The starting design was a nanobody modelled against a GNAT family acetyltransferase from Lachnospiraceae, with its CDR2 lying along a target strand and beside a helix.

Target sequence: MVIERSWFYHLDHYEYGEAFYGSFRSVYYRLGVEPLKNMHWIPVDEREPHTLRAYVWKGPKAFSTTNEEKSFRDFPYTEEGLEEAVRWIDSQCEDAPPLKLMDE

Starting nanobody: QLQLQESGPGLVKPSETLSLTCTVSGGSVSSSKYFWGWIRQPPGKGLEWIGHIIRGENTFYNPSLENRVTISVDTSKNQFSLKLSSVTAADTAVYYCARSEPGGKDYDHRGQGTLVTVSS

Here is the predicted structure of the unmutated complex.
């Protein structure tokens, strides 16, 4: 296990439309509400359908600039779904090859 | 008691790489409990998060800066560093290194800051 749940935002933070970005070696990932928008001030029972969406792709380029294919998976917007999303990201990071040894 | 101290050149030429080091005393950069991060404040503007690192290989970067930022750890010196490539005048700011707990609200420790000016 190389990705830990405690590093991610609490569930209620994602309703602000802020995505969580991270990387491990050659694997880059993004977790956010889908569609990605601020719904914080909308009462829970009035919000449009939404999920937690996790993306993974090969680094080192950012989500918006990479030409690499992005894989994704949707999870329920719940504490349990958030935990499942983190476990899925972790599974994508296990045995990840190094990001070209960058001696910077 | 934990202390964080920034070091590095205060003047960087446009298009070059800004490089800063944070020396940690009274704690360990290899701790799996803490994010080790960089923030900056351009003159007359608010604080901007640059990125952080945990366990030496897990990096988290501000997406607006991601293609230009590298954060790394040197456990033998108990230091972590920032490299920001291709700088412009917009990168002139006071740079702070900082520590936070994952899931925490704010930084629990921060250095005094160092001004870096990007100028010819």

Residues are numbered sequentially along each chain, not by an antibody scheme. The binder's F35 (CDR1), I54, R55, N58 and F60 (CDR2), and P102 (CDR3) gathered around W7 on the target helix. Binder T59 paired its backbone with that of target S23, while binder R55 and E57 formed salt bridges to target E4 and R25, respectively. The nanobody's framework reached target Y21, A62 and T65.

All structures and effects of sequence changes described here were predicted by computer, not measured.

## Mutant 1: N58H

N58H, in CDR2, raised computed binding. The asparagine had rested against target W7. Histidine kept that contact, reached target V2 and F24, and hydrogen-bonded to the V2 backbone. Its small, polar ring probably suited a spot where hydrophobic side chains adjoin exposed backbone. This mutant became the parent.

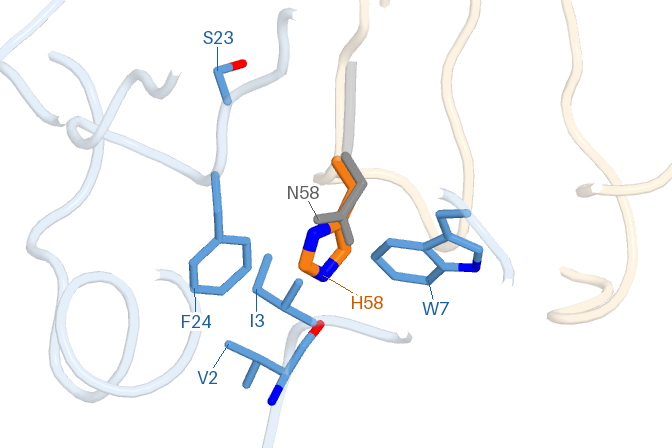
N58H beside target V2, W7 and F24, with the old side chain gray, the new one orange and target residues blue. Each close-up shows one of several predicted models, with close polar atoms joined by dashes; only those that persist from model to model count as bonds in the text.

## Mutant 2: R55G

R55G, also in CDR2, brought a large predicted loss. Arginine had lain against target E4 and W7 and paired with the charge of E4. Glycine has no side chain for either job, and the mutant could not be placed reliably. This particular parent may have depended on those contacts.

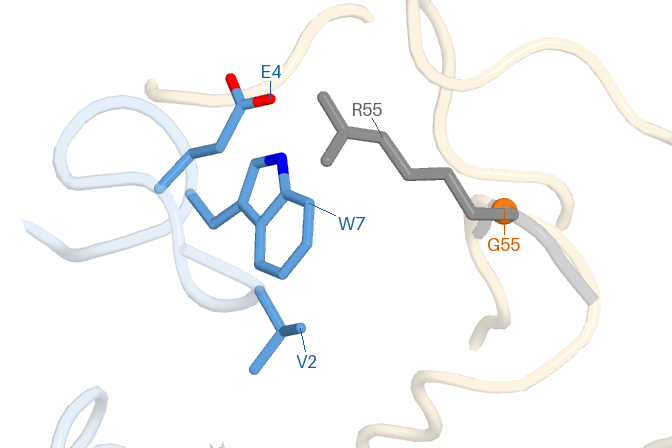
R55G with target V2, E4 and W7.

## Mutant 3: F35M

Computed binding fell sharply with F35M in CDR1. Phenylalanine had touched target W7, and the methionine version found no dependable fit. A flexible chain may have been a poor substitute for a flat ring against tryptophan.

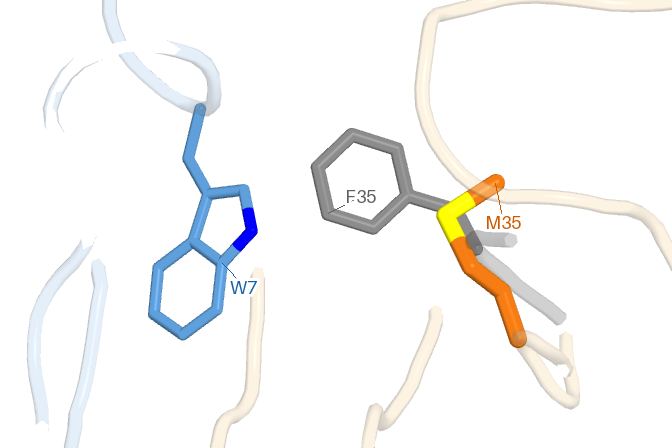
F35M next to target W7.

## Mutant 4: H58Y

H58Y sent computed binding far down. Histidine had fitted among target V2, W7 and F24, whereas tyrosine left the binder's position uncertain. The longer side chain probably could not reproduce the hydrogen bond to the V2 backbone in the space available.

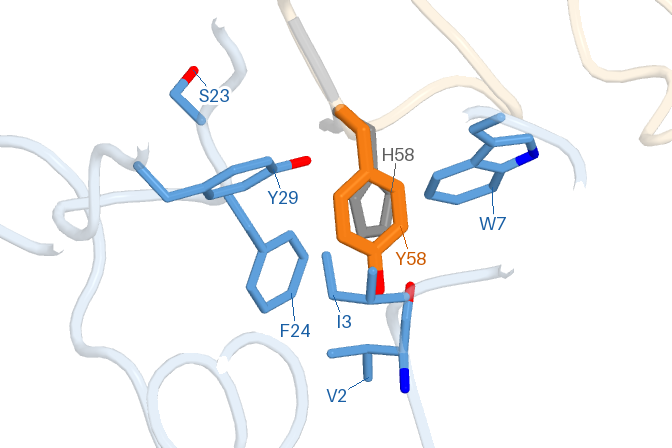
H58Y laid onto the parent's pose, near target V2, W7 and F24.

## Mutant 5: I54L and K105G

Pairing I54L in CDR2 with K105G in CDR3 produced a large predicted loss. I54 had leaned on target W7, while K105 had no consistent partner on the target. No trustworthy complex emerged, so the contacts do not explain the loss or assign it to either edit.

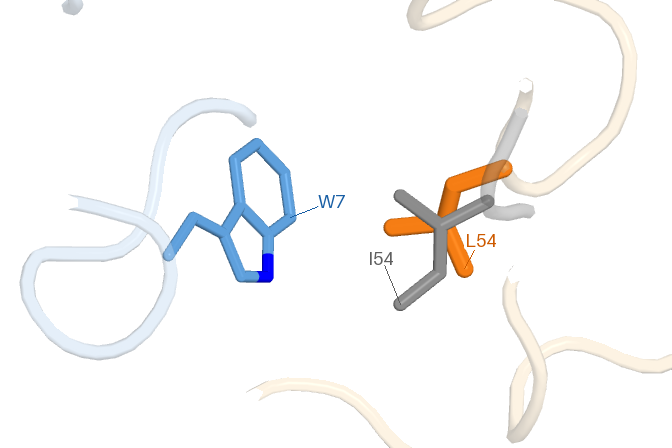
I54L beside target W7.

## Mutant 6: I54W

With I54W, computed binding dropped steeply. Isoleucine's contact with target W7 gave way to an uncertain arrangement. Tryptophan is also hydrophobic, but its double ring was probably too bulky here. The parent still carried only N58H.

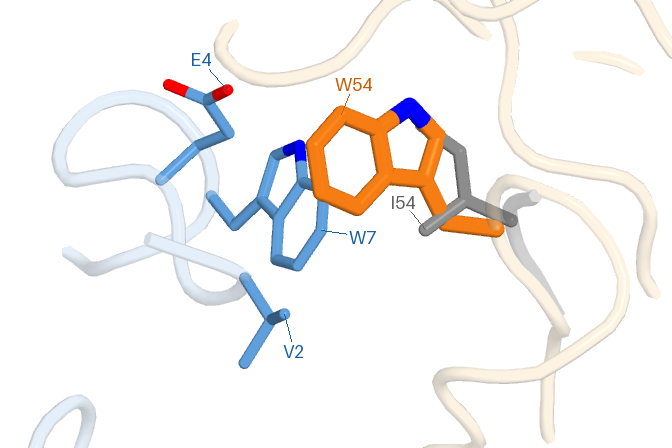
I54W laid onto the parent's pose, with target V2, E4 and W7.

## Mutant 7: I54L and T59I

Together, the CDR2 edits I54L and T59I gave a large predicted gain. Leucine kept the contact with target W7. Isoleucine gave up threonine's side-chain hydrogen bond to target S23 but preserved the backbone pairing.

The interface also shifted. Binder Y61 settled against target Y21 and G22 and formed a backbone hydrogen bond with Y21. Binder F35 left target W7, and binder R55 stopped packing against target E4 and W7, though its salt bridge remained. Isoleucine favors extended backbones, so it may have encouraged the longer strand pairing, but neither edit was tested alone. Both joined N58H in the new parent.

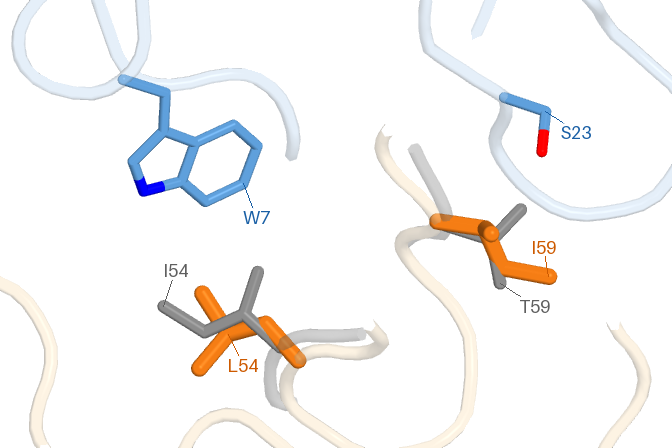
I54L and T59I with target W7 and S23.

## Mutant 8: R55K and Y61F

R55K with Y61F, both in CDR2, lowered computed binding greatly. Lysine retained the salt bridge to target E4. Tyrosine had lain along target Y21, G22 and S23, hydrogen-bonding to the Y21 backbone and to S23, but phenylalanine met target Y28 instead. Binder I59 gained a hydrogen bond to target S23, while framework residues P63 and E66 lost contacts with target E18 and F63, respectively. Removing the tyrosine hydroxyl is a plausible cause, although R55K may have contributed.

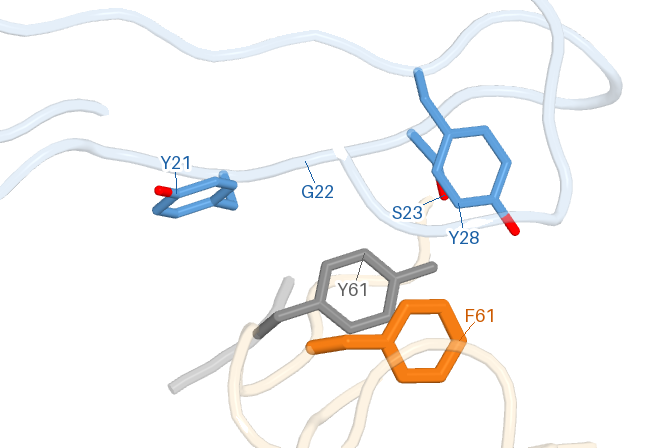
Y61F among target Y21, G22, S23 and Y28.

## Mutant 9: R55G and P102L

Computed binding went up when R55G was combined with P102L in CDR3. The salt bridge to target E4 disappeared, and neither proline nor leucine at 102 made lasting contact with the target, so the contacts leave the gain unexplained.

R55G had been very costly in mutant 2. Arginine may have become dispensable once its packing was gone, or P102L may have compensated. An edit's effect can depend on the sequence around it. Both edits were carried into the new parent.

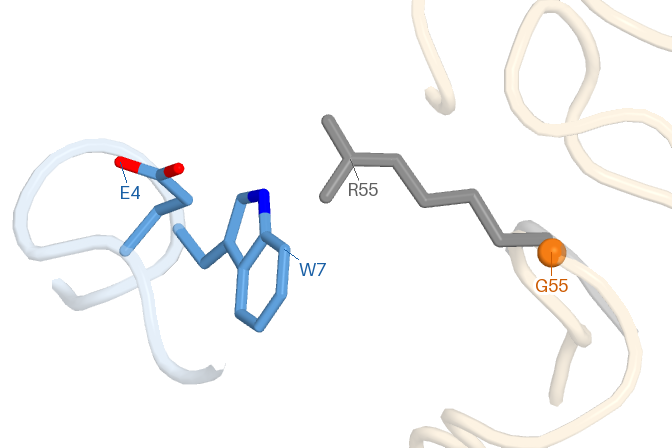
R55G near target E4 and W7.

## Mutant 10: H58W and I59T

H58W plus the reversion I59T led to a heavy predicted loss. In the parent, H58 had bonded to the backbone of target V2 and I59 to that of target S23; the mutant had no reliable placement. Tryptophan may have crowded the site, as suspected for tyrosine, but its effect cannot be separated from the reversion's.

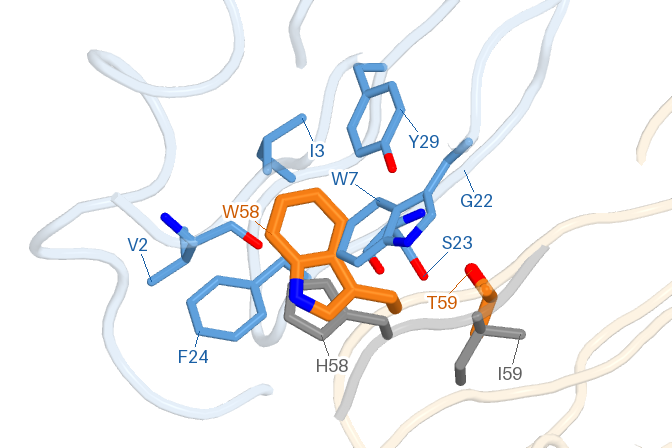
H58W and I59T laid onto the parent's pose, near target V2, W7, S23 and F24.

## Mutant 11: F60L and Y61M

The neighboring edits F60L and Y61M cut computed binding severely. F60 had spanned target W7 and F20, while Y61 had followed the target strand from Y21 to S23. Without these rings, no convincing complex formed, suggesting that hydrophobic character alone was not enough at one or both positions.

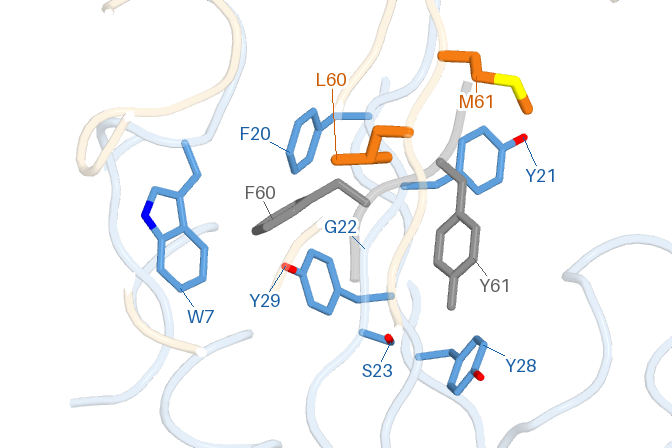
F60L and Y61M with target W7, F20, Y21, G22 and S23.

## Mutant 12: Y61T

A large predicted loss followed Y61T. Threonine only grazed target Y21, where tyrosine had packed closely and also bonded to target S23. Threonine has a hydroxyl too, but probably holds it too near the backbone to serve the same purpose.

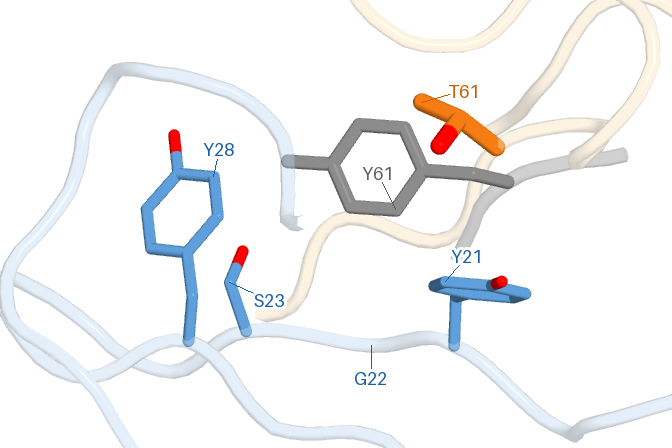
Y61T beside target Y21, G22, S23 and Y28.

## Mutant 13: Y61Q

Y61Q took computed binding far below the parent's. Tyrosine's contacts with target Y21, G22 and S23 were replaced by no clear binding mode. Glutamine offers length and hydrogen bonding, so the missing feature may have been the rigid, flat ring.

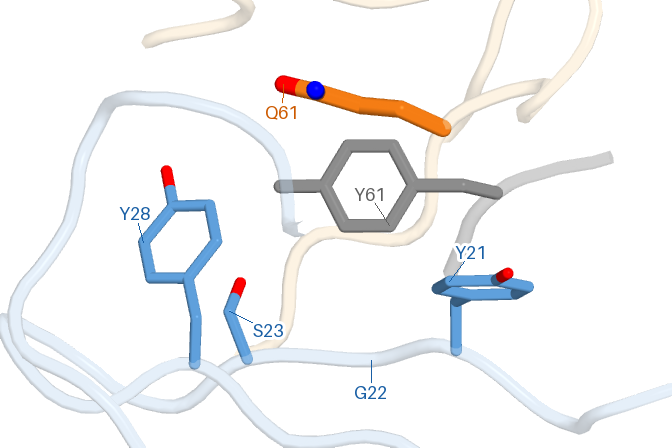
Y61Q near target Y21, G22, S23 and Y28.

## Mutant 14: F60L

On its own, F60L caused a large predicted loss. The binder's placement became doubtful even with Y61 intact. Leucine presumably lacked the reach and aromatic face with which phenylalanine had linked W7 on the target helix to F20 on the strand.

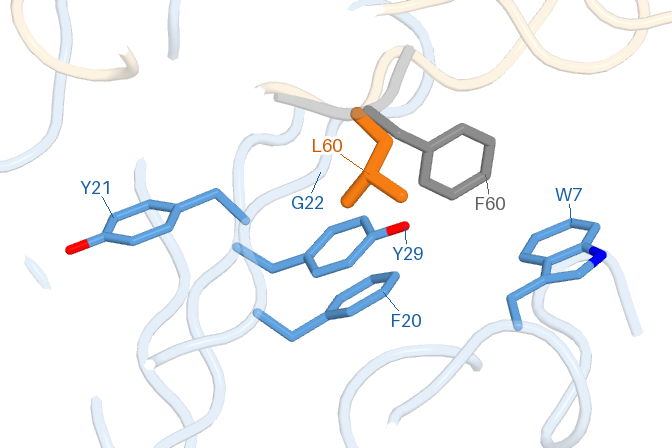
F60L laid onto the parent's pose, beside target W7 and F20.

## Mutant 15: Y61S

Computed binding went down sharply with Y61S. No credible pose remained, and serine was probably too small to cover target Y21 and G22 while reaching S23. As with threonine, a hydroxyl alone did not stand in for tyrosine.

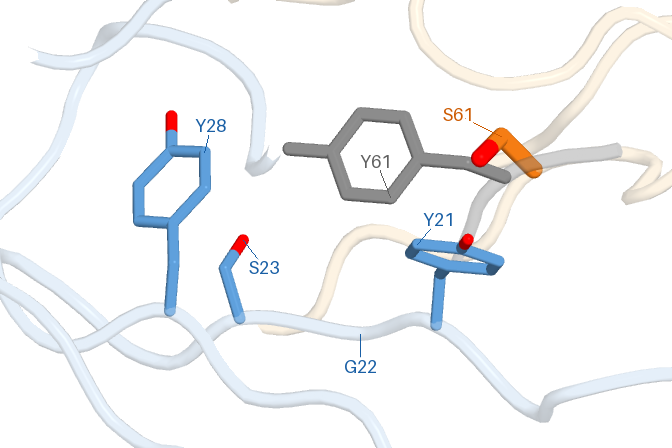
Y61S with target Y21, G22, S23 and Y28.

## Mutant 16: E57Y and H58R

Combining E57Y and H58R in CDR2 resulted in a large predicted loss. E57 had rested on target F24 and R25 and formed a salt bridge with R25, while H58 had nestled among target V2, W7 and F24. The mutant could not be positioned with confidence. Removing a negative charge and adding a positive one near R25 may have been unfavorable, though neither edit was isolated.

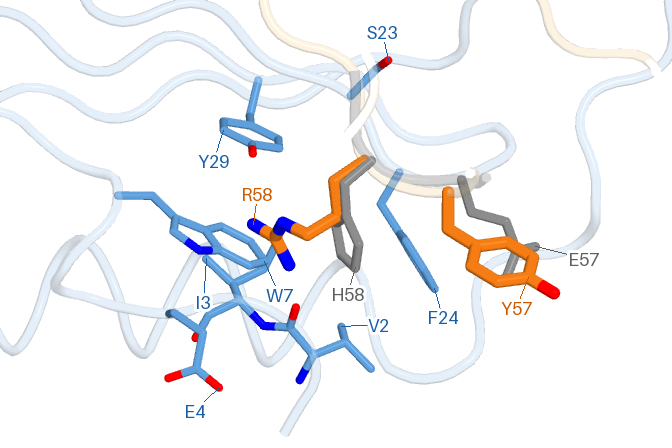
E57Y and H58R laid onto the parent's pose, near target V2, E4, W7 and F24.

## The final design and what this target wants

The best design was mutant 9, carrying I54L, R55G, N58H, T59I and P102L. Its computed binding was far above the starting design's, and its interface was confidently predicted.

Final nanobody: QLQLQESGPGLVKPSETLSLTCTVSGGSVSSSKYFWGWIRQPPGKGLEWIGHILGGEHIFYNPSLENRVTISVDTSKNQFSLKLSSVTAADTAVYYCARSELGGKDYDHRGQGTLVTVSS

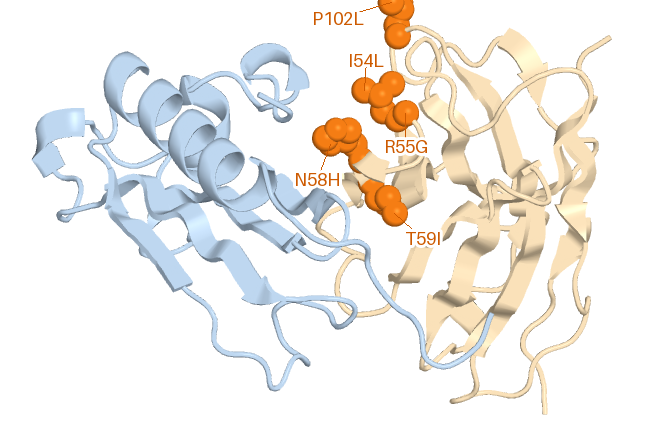
The final complex, with the target pale blue, the binder pale orange and side chains that differ from the start as orange spheres.

The predictions favor a CDR2 that pairs its backbone with the target strand, through binder 59 to target S23 and binder 61 to target Y21. They favor tyrosine at 61, offering both ring and hydroxyl, and phenylalanine at 60, bridging target W7 and F20. At binder 58 they favor histidine, a compact ring able to bond to the backbone of target V2. Leucine at 54, against target W7, and isoleucine at 59 are favored as a pair. Binder E57 supplies a negative charge opposite target R25, and framework P63 and E66, never edited, extend the interface around target Y21.

The predictions argue against oversized side chains at binder 54 and 58 and against removing the rings at 60 and 61. They also urge caution with binder F35 and R55 while these pack against target W7: glycine at 55 was favored only after the interface had shifted, and in company with P102L.